# Side-chain substitutions in a minibinder against an HdeA/HdeB family protein

The target was an HdeA/HdeB family protein from Alphaproteobacteria.

Target sequence: MKRCSKLLISATALLLAGSTGFAADIIEGPVADYCRTVGTSNLVLTDNTVDLTKQVVKLMDESVAVANSPEWIHSSRPVFVWASEAKVACGMAYGYLKTNYKDEDTLNKCECFHDRMVEYMN

Starting binder sequence: MTAKELAKKQMEDAARDMIRKSGGRTTKEGMRIWLNGMKNVYVNYLTDDEFDEIIEEIVETMLG

In silico complex, binder last:
Amino acid sequence: MKRCSKLLISATALLLAGSTGFAADIIEGPVADYCRTVGTSNLVLTDNTVDLTKQVVKLMDESVAVANSPEWIHSSRPVFVWASEAKVACGMAYGYLKTNYKDEDTLNKCECFHDRMVEYMN
Amino acid sequence: MTAKELAKKQMEDAARDMIRKSGGRTTKEGMRIWLNGMKNVYVNYLTDDEFDEIIEEIVETMLG
């Protein structure tokens, strides 16, 4: 993916958010990898399937709205990048819930990326 | 890459994750139901017809 494909997740935004001393691949661990292992989310701990699904859809829709907002797309804060990851992870989690499967990996990523999105919005 | 091409690539990657997690036991209809959960993710990039076309292409390419 070249420079013009930044719809995929801008590595530039990751560099603006990072503060680590890692090597040239330090995009703070590329945004996609940041939430790979983050412990058990509140979503995973939610036993009521109807409530869980509502929460996942809420996070998904919020992330989509942020990712499509000109304010955040043009911001020097990396909000667009986190929102772009959050919408995909939450969409996958919702897909699994629609097929009656509580996939912990995508639920944890959905919450983790959404939390990062919110953190940088503030 | 266009926004449509990016969406398709993301949906393809997501489908591969689902196939892997299911141990390869995914049916075509199961994949359609699963991918349809992502419709709102691409609401500003894809029309409903474009989204459904991508689903069918993925289903036939990966499970046909």
């Amino acid at each position: 993916m070249k420079r013009c494909s930044k719809l995929l997740i801008s590595a530039t935004a990751l560099l603006l958010a990072g503060s680590t001393g890692f090597a040239a691949d330090i995009i703070e661990g590329p945004v996609a990898d940041y939430c790979r292992t983050v412990g058990t989310s509140n979503l995973v701990l939610t036993d009521n399937t109807v409530d869980l699904t509502k929460q996942v859809v809420k996070l998904m829709d919020e992330s989509v709205a942020v990712a499509n907002s000109p304010e955040w797309i043009h911001s020097s804060r990396p909000v667009f990048v986190w929102a772009s990851e959050a919408k995909v992870a939450c969409g996958m989690a919702y897909g699994y819930l629609k097929t009656n499967y509580k996939d912990e990996d995508t639920l944890n990523k959905c919450e983790c990326f959404h939390d990062r999105m919110v953190e940088y919005m503030n | 890459m266009t926004a449509k091409e990016l969406a398709k690539k993301q949906m393809e990657d997501a489908a591969r994750d689902m196939i892997r997690k299911s141990g390869g036991r995914t049916t075509k209809e199961g994949m359609r139901i699963w991918l349809n959960g992502m419709k709102n993710v691409y609401v500003n990039y894809l029309t409903d017809d474009e989204f459904d076309e991508i689903i069918e292409e993925i289903v036939e390419t990966m499970l046909g």

All structures and outcomes described here were computed from a structural model and have not been verified by measurement.

## N to L at position 40

This variant's predicted engagement with the target faded sharply, and the starting design remained the incumbent. In the binder's second helix, N40 had grazed the target's M60, D61 and V64. Leucine settled against M60, but the binder shifted and its I33 lost contact with target K98. The new hydrophobic contact may have come at the expense of the wider fit.

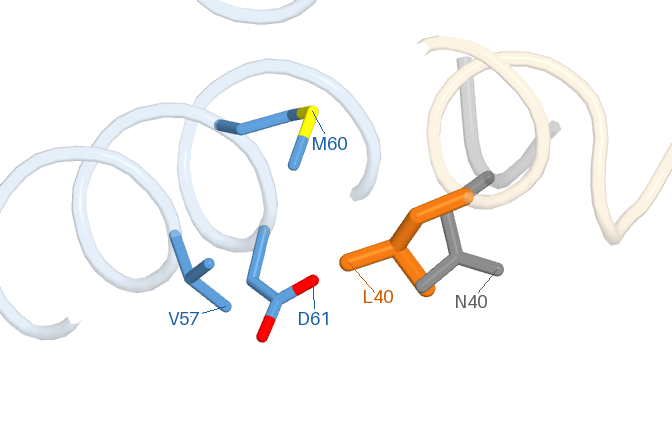
N to L at position 40, with the old side chain in gray, the new one in orange and target residues V57, M60 and D61 in blue. Dashes in these pictures mark polar contacts in a single prediction; a bond that most other predictions lack is treated as absent in the text.

## G to Q at position 30

Carrying glutamine here, the binder was predicted to attach more firmly, and this design became the incumbent. Both residues only brushed target T99, so the contacts did not explain the gain. Glutamine favors helical structure more than glycine does and may have steadied the second helix.

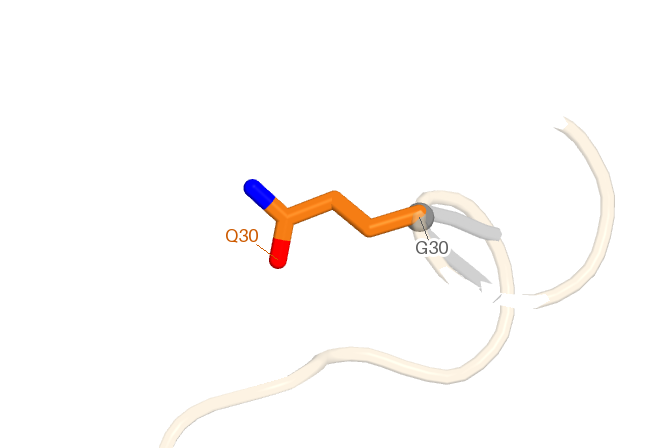
G to Q at position 30, with the old binder laid onto the new pose and no target residue near enough to draw.

## Y to D at position 45

When aspartate was introduced into the incumbent, modelled binding improved, and the substitution was carried forward. The binder's Y45, a loop residue, had made only marginal contact with target N68 and K87 in the incumbent. Aspartate formed a salt bridge with K87, suggesting that a compact negative group suited this lysine better than an aromatic ring did.

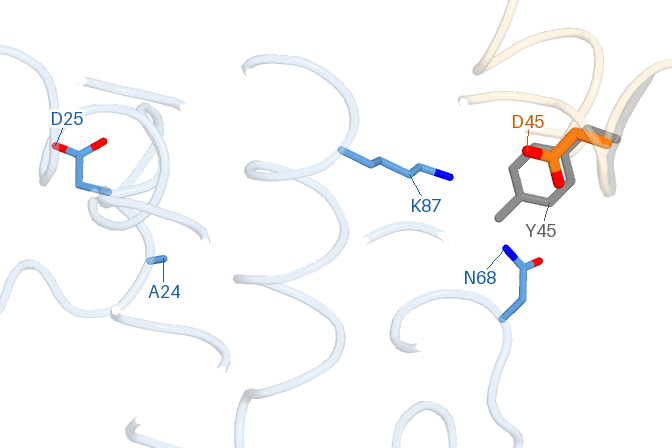
Y to D at position 45, beside target A24, D25, N68 and K87.

## M to N at position 38

The asparagine variant's computed engagement weakened, and it was set aside. From the second helix, M38 had rested on target G91 and M92, whereas asparagine reached only G91. The binder's M18 and I33 also lost packing, although its L6 and Q10 gained contacts. A short polar side chain was probably a poor replacement on this nonpolar patch.

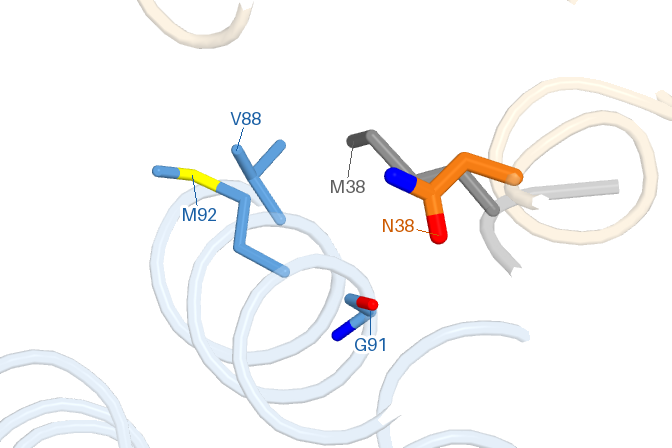
M to N at position 38, beside target V88, G91 and M92.

## N to H at position 44

With histidine in this loop position, the binder was expected to attach about as firmly as before, so the incumbent stood. Its N44 had both packed against target N68 and hydrogen-bonded to it. Histidine kept only the packing, and binder W34 lost contact with target G95. Neither loss appeared costly in this design.

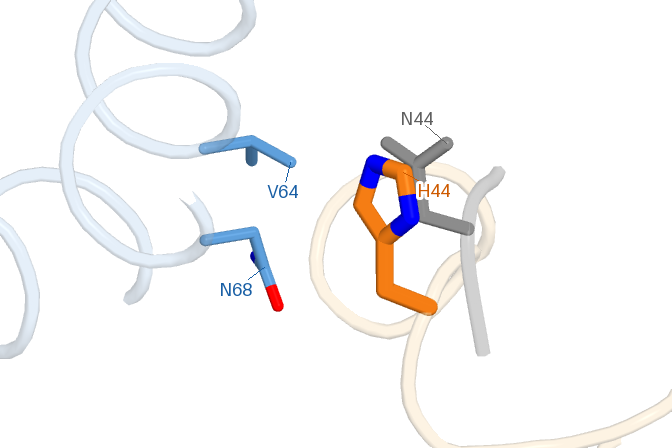
N to H at position 44, near target V64 and N68.

## Y to L at position 42

When leucine replaced this second-helix tyrosine, predicted binding declined steeply, and the design was dropped. Tyrosine had merely skimmed target V88, and leucine did the same at K87. Binder V41 gained a backbone hydrogen bond to K87, but I33 parted from target K98 and T99, and W34 from T99. These distant losses suggested that the ring helped hold the helix in position.

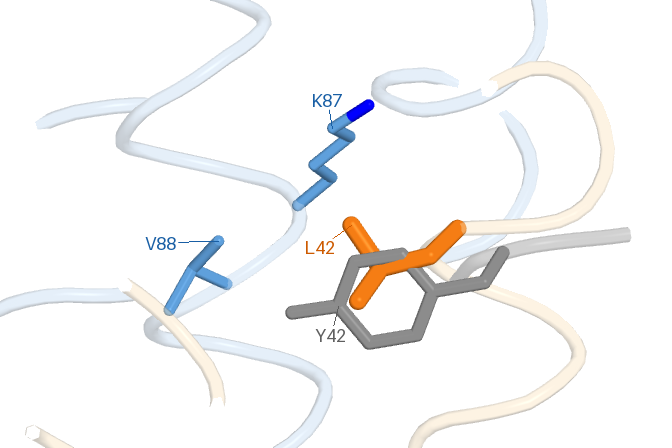
Y to L at position 42, near target K87 and V88.

## V to I at position 41

The isoleucine variant's engagement faded in the model, and valine was retained. On the second helix, V41 had nestled among target M60, K87 and V88. Isoleucine kept these partners and added V64, but binder N44 lost its hydrogen bond to target N68. The extra carbon may have crowded a site that valine already filled.

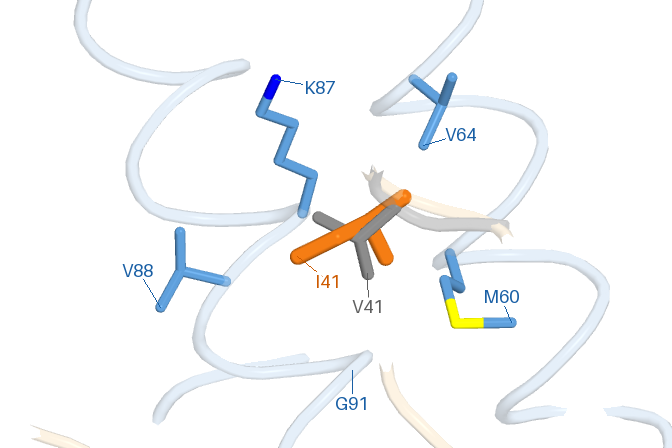
V to I at position 41, among target M60, V64, K87, V88 and G91.

## G to N at position 37

Carrying asparagine here, the binder was predicted to hold with roughly equal firmness, leaving the incumbent in place. Its G37, in the second helix, had lain lightly against target M60, G91, Y94, G95 and K98. Asparagine leaned on K98 and the pose shifted. Binder Q10 gained contacts with target S84 and V88 while binder M18 and I33 lost packing, an apparently even exchange.

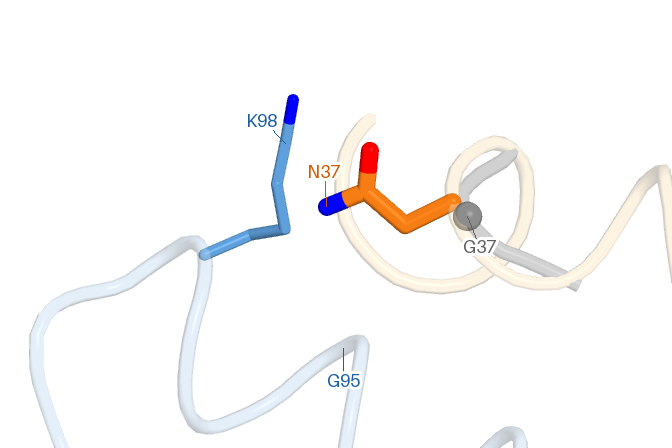
G to N at position 37, near target G95 and K98, with the old binder laid onto the new pose.

## I to E at position 33

When glutamate entered the incumbent at this second-helix site, computed binding declined, and isoleucine stayed. I33 had lain against target K98 and T99. Glutamate kept only T99 in a shifted pose and formed no salt bridge with the lysine. From this position, K98 seemed more useful as a hydrocarbon surface than as a charge.

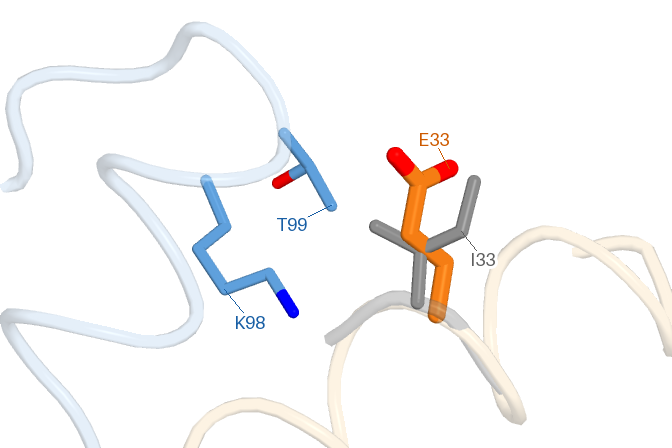
I to E at position 33, beside target K98 and T99.

## I to N at position 33

This variant's predicted engagement faded, and the incumbent was unchanged. Asparagine gave up isoleucine's packing on target K98 and T99 for a glancing touch on K98, and binder N44 lost its hydrogen bond to target N68. Together, the two polar replacements pointed to a preference for nonpolar bulk at position 33.

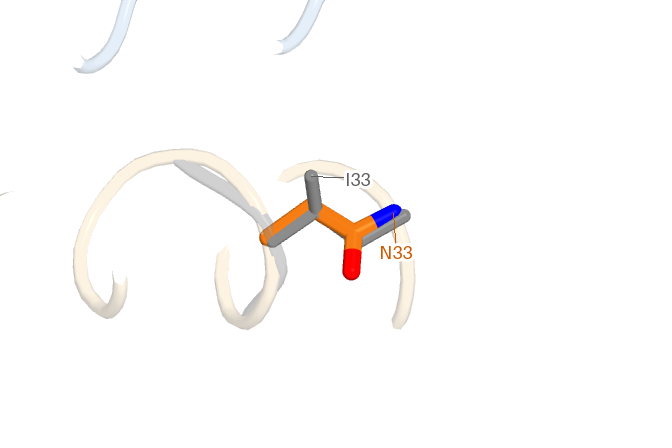
I to N at position 33, with the old binder superimposed on the new pose and no target residue within drawing range.

## V to I at position 43

With isoleucine in this loop position, the binder was expected to attach with similar firmness, and the substitution was not adopted. Either side chain scarcely reached target V64, so the added carbon probably had little to act on.

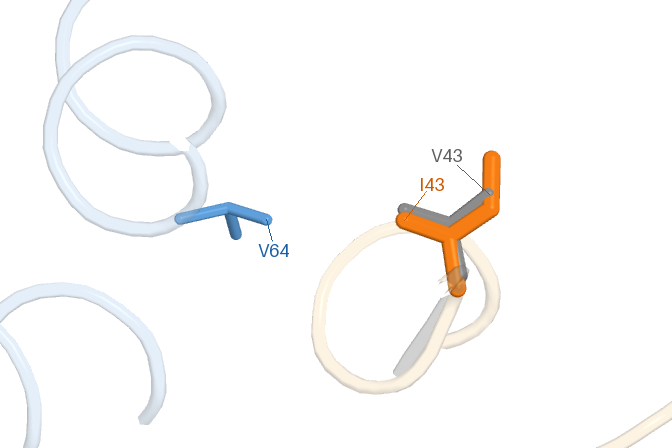
V to I at position 43, near target V64.

## G to D at position 37

When aspartate replaced the incumbent's glycine, modelled binding held steady, and glycine was kept. In place of glycine's faint contacts, aspartate packed against target K98 and formed a salt bridge with it, while binder Q10 gained contact with target V88. However, binder I33 lost K98 and T99, and W34 lost T99. As with asparagine, reaching K98 from here seemed to displace existing contacts for no net gain.

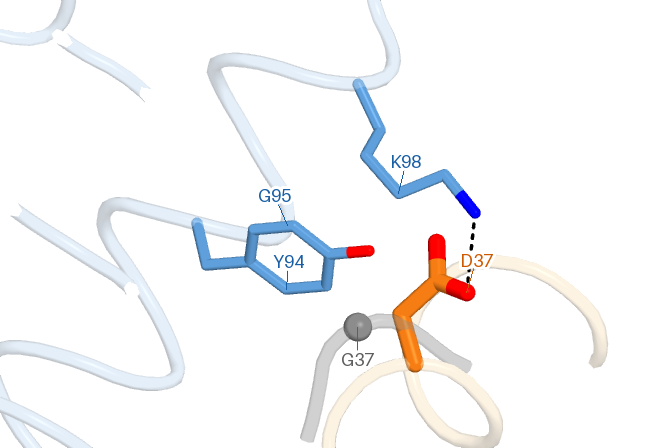
G to D at position 37, beside target Y94, G95 and K98.

## D to V at position 17

The valine variant's predicted engagement remained steady, and the incumbent stood. In the first helix, D17 had contacted target M92 and hydrogen-bonded to Y96, but it also lay near the target's negatively charged D105. Valine made no lasting contact. Binder M18 lost its backbone hydrogen bond to Y96, and binder K21 its packing on Y96 and D103. Relief of charge repulsion may have offset these losses.

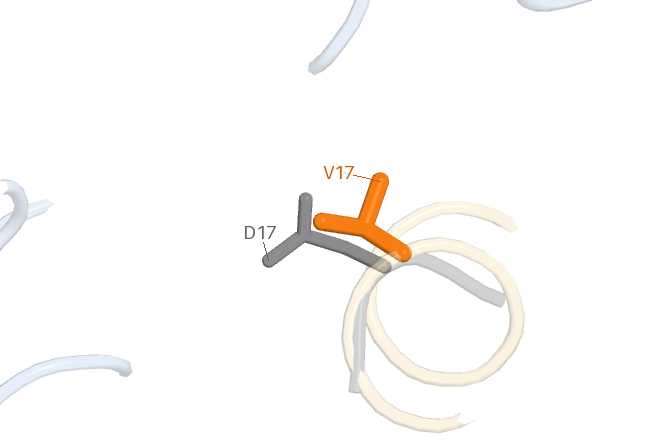
D to V at position 17, with the old binder overlaid on the new pose and no target residue close enough to show.

## N to T at position 44

Carrying threonine in the loop, the binder was predicted to attach less firmly, so asparagine remained. Both residues packed against target N68 and hydrogen-bonded to it, leaving the decline unexplained by the contacts.

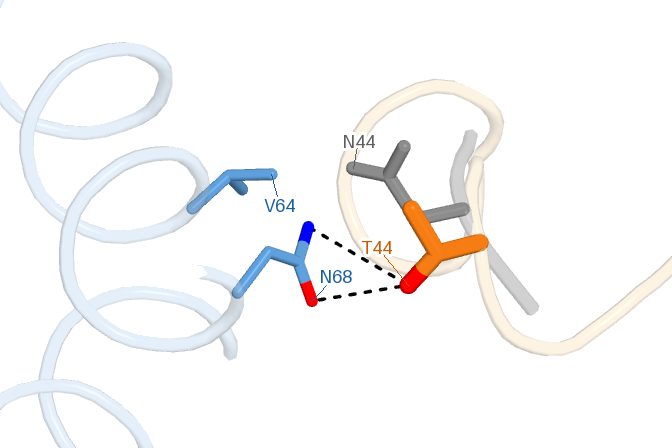
N to T at position 44, near target V64 and N68.

## Q to W at position 10

When tryptophan was introduced into the first helix, computed binding fell sharply, and the design was discarded. Binder Q10 had only grazed target V88, whereas tryptophan packed against it. That added contact did not account for the result, though the large ring may have been hard to accommodate.

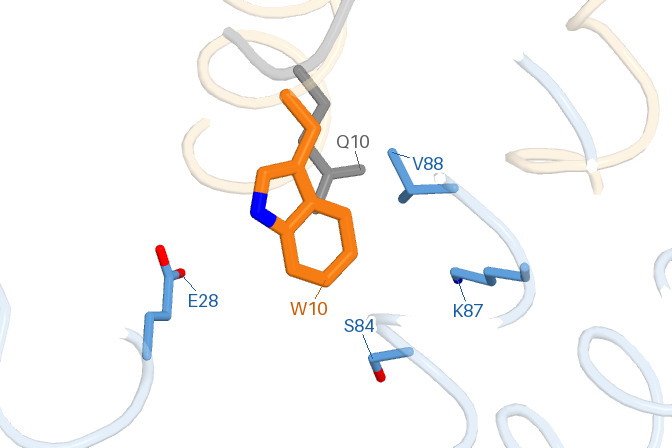
Q to W at position 10, near target E28, S84, K87 and V88.

## M to Y at position 18

The tyrosine variant's engagement was essentially unchanged in the model, and methionine was retained. From the first helix, M18 had met target Y96 through both packing and a backbone hydrogen bond. Tyrosine preserved only the packing. Neighboring binder D17 lost its contacts with target M92 and Y96 but also moved clear of the like-charged D105, which may have balanced the cost.

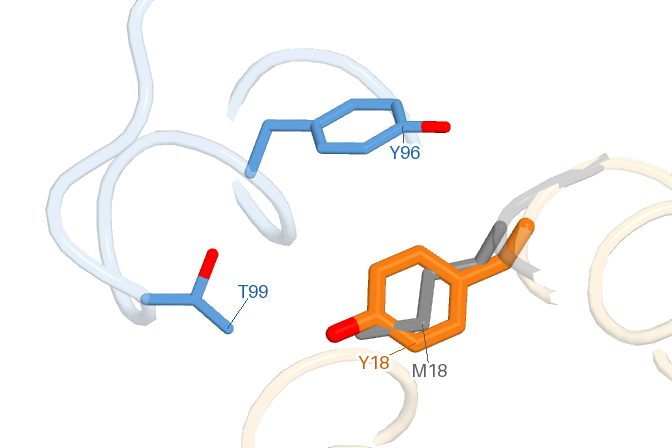
M to Y at position 18, beside target Y96 and T99.

## W to F at position 34

Carrying phenylalanine here, the binder was predicted to attach more firmly, and this design became the incumbent. In the second helix, W34 had covered target M92, G95, Y96 and T99. Phenylalanine kept all but T99. The contacts alone did not explain the gain, but the smaller ring may have fitted more comfortably over G95, between the larger target side chains.

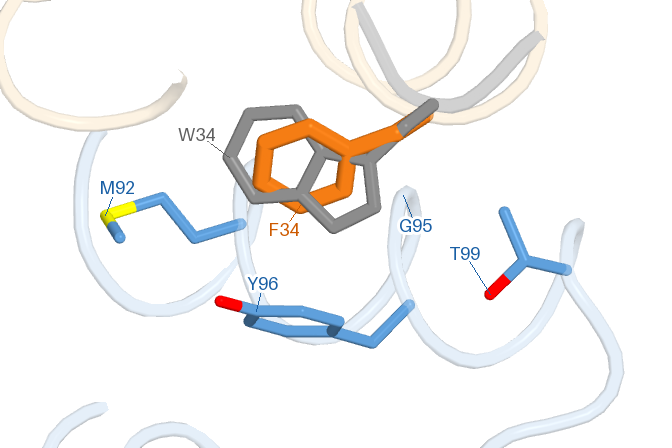
W to F at position 34, among target M92, G95, Y96 and T99.

## The final design

The best design combined G to Q at position 30, Y to D at position 45 and W to F at position 34. Its predicted binding was far better than that of the start, and its interface was modelled with confidence.

Final binder sequence: MTAKELAKKQMEDAARDMIRKSGGRTTKEQMRIFLNGMKNVYVNDLTDDEFDEIIEEIVETMLG

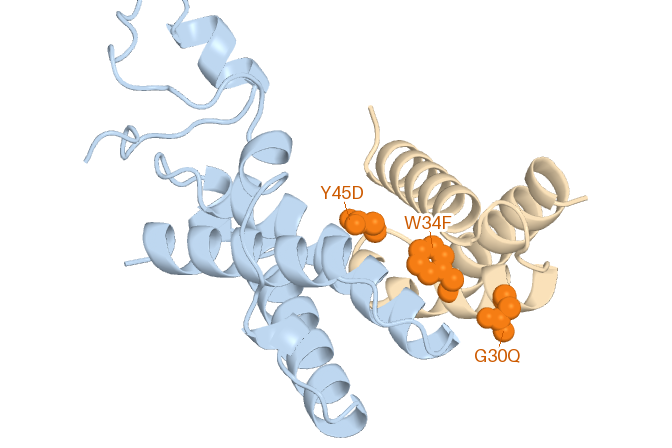
The whole final complex, with the target in pale blue, the binder in pale orange and the side chains that differ from the start as orange spheres.

## What the target favored in a binder

The predictions favored a nonpolar face against the target surface running from K87 to T99. The binder's A14, M18, F34 and M38 together covered the patch around target M92 and Y96, with I33 on target K98 and T99, and V41 on target M60, K87 and V88. Size mattered within this face: phenylalanine outranked tryptophan at position 34, and valine outranked isoleucine at 41.

Around that core, the favored design placed complementary polar groups. Binder D45 paired with target K87, binder K21 with target D103 and D105, and binder N44 with target N68. Histidine was tolerated at 44, whereas threonine fared worse. Glutamine was preferred to glycine at 30, and the substitutions tried at 17, 18, 37 and 43 made little difference.

The predictions argued against the polar replacements tried at 33 and 38, and most strongly against tryptophan at 10 and leucine at 40 or 42. They favored keeping the binder's Q10, N40 and Y42, even though those residues hardly touched the target.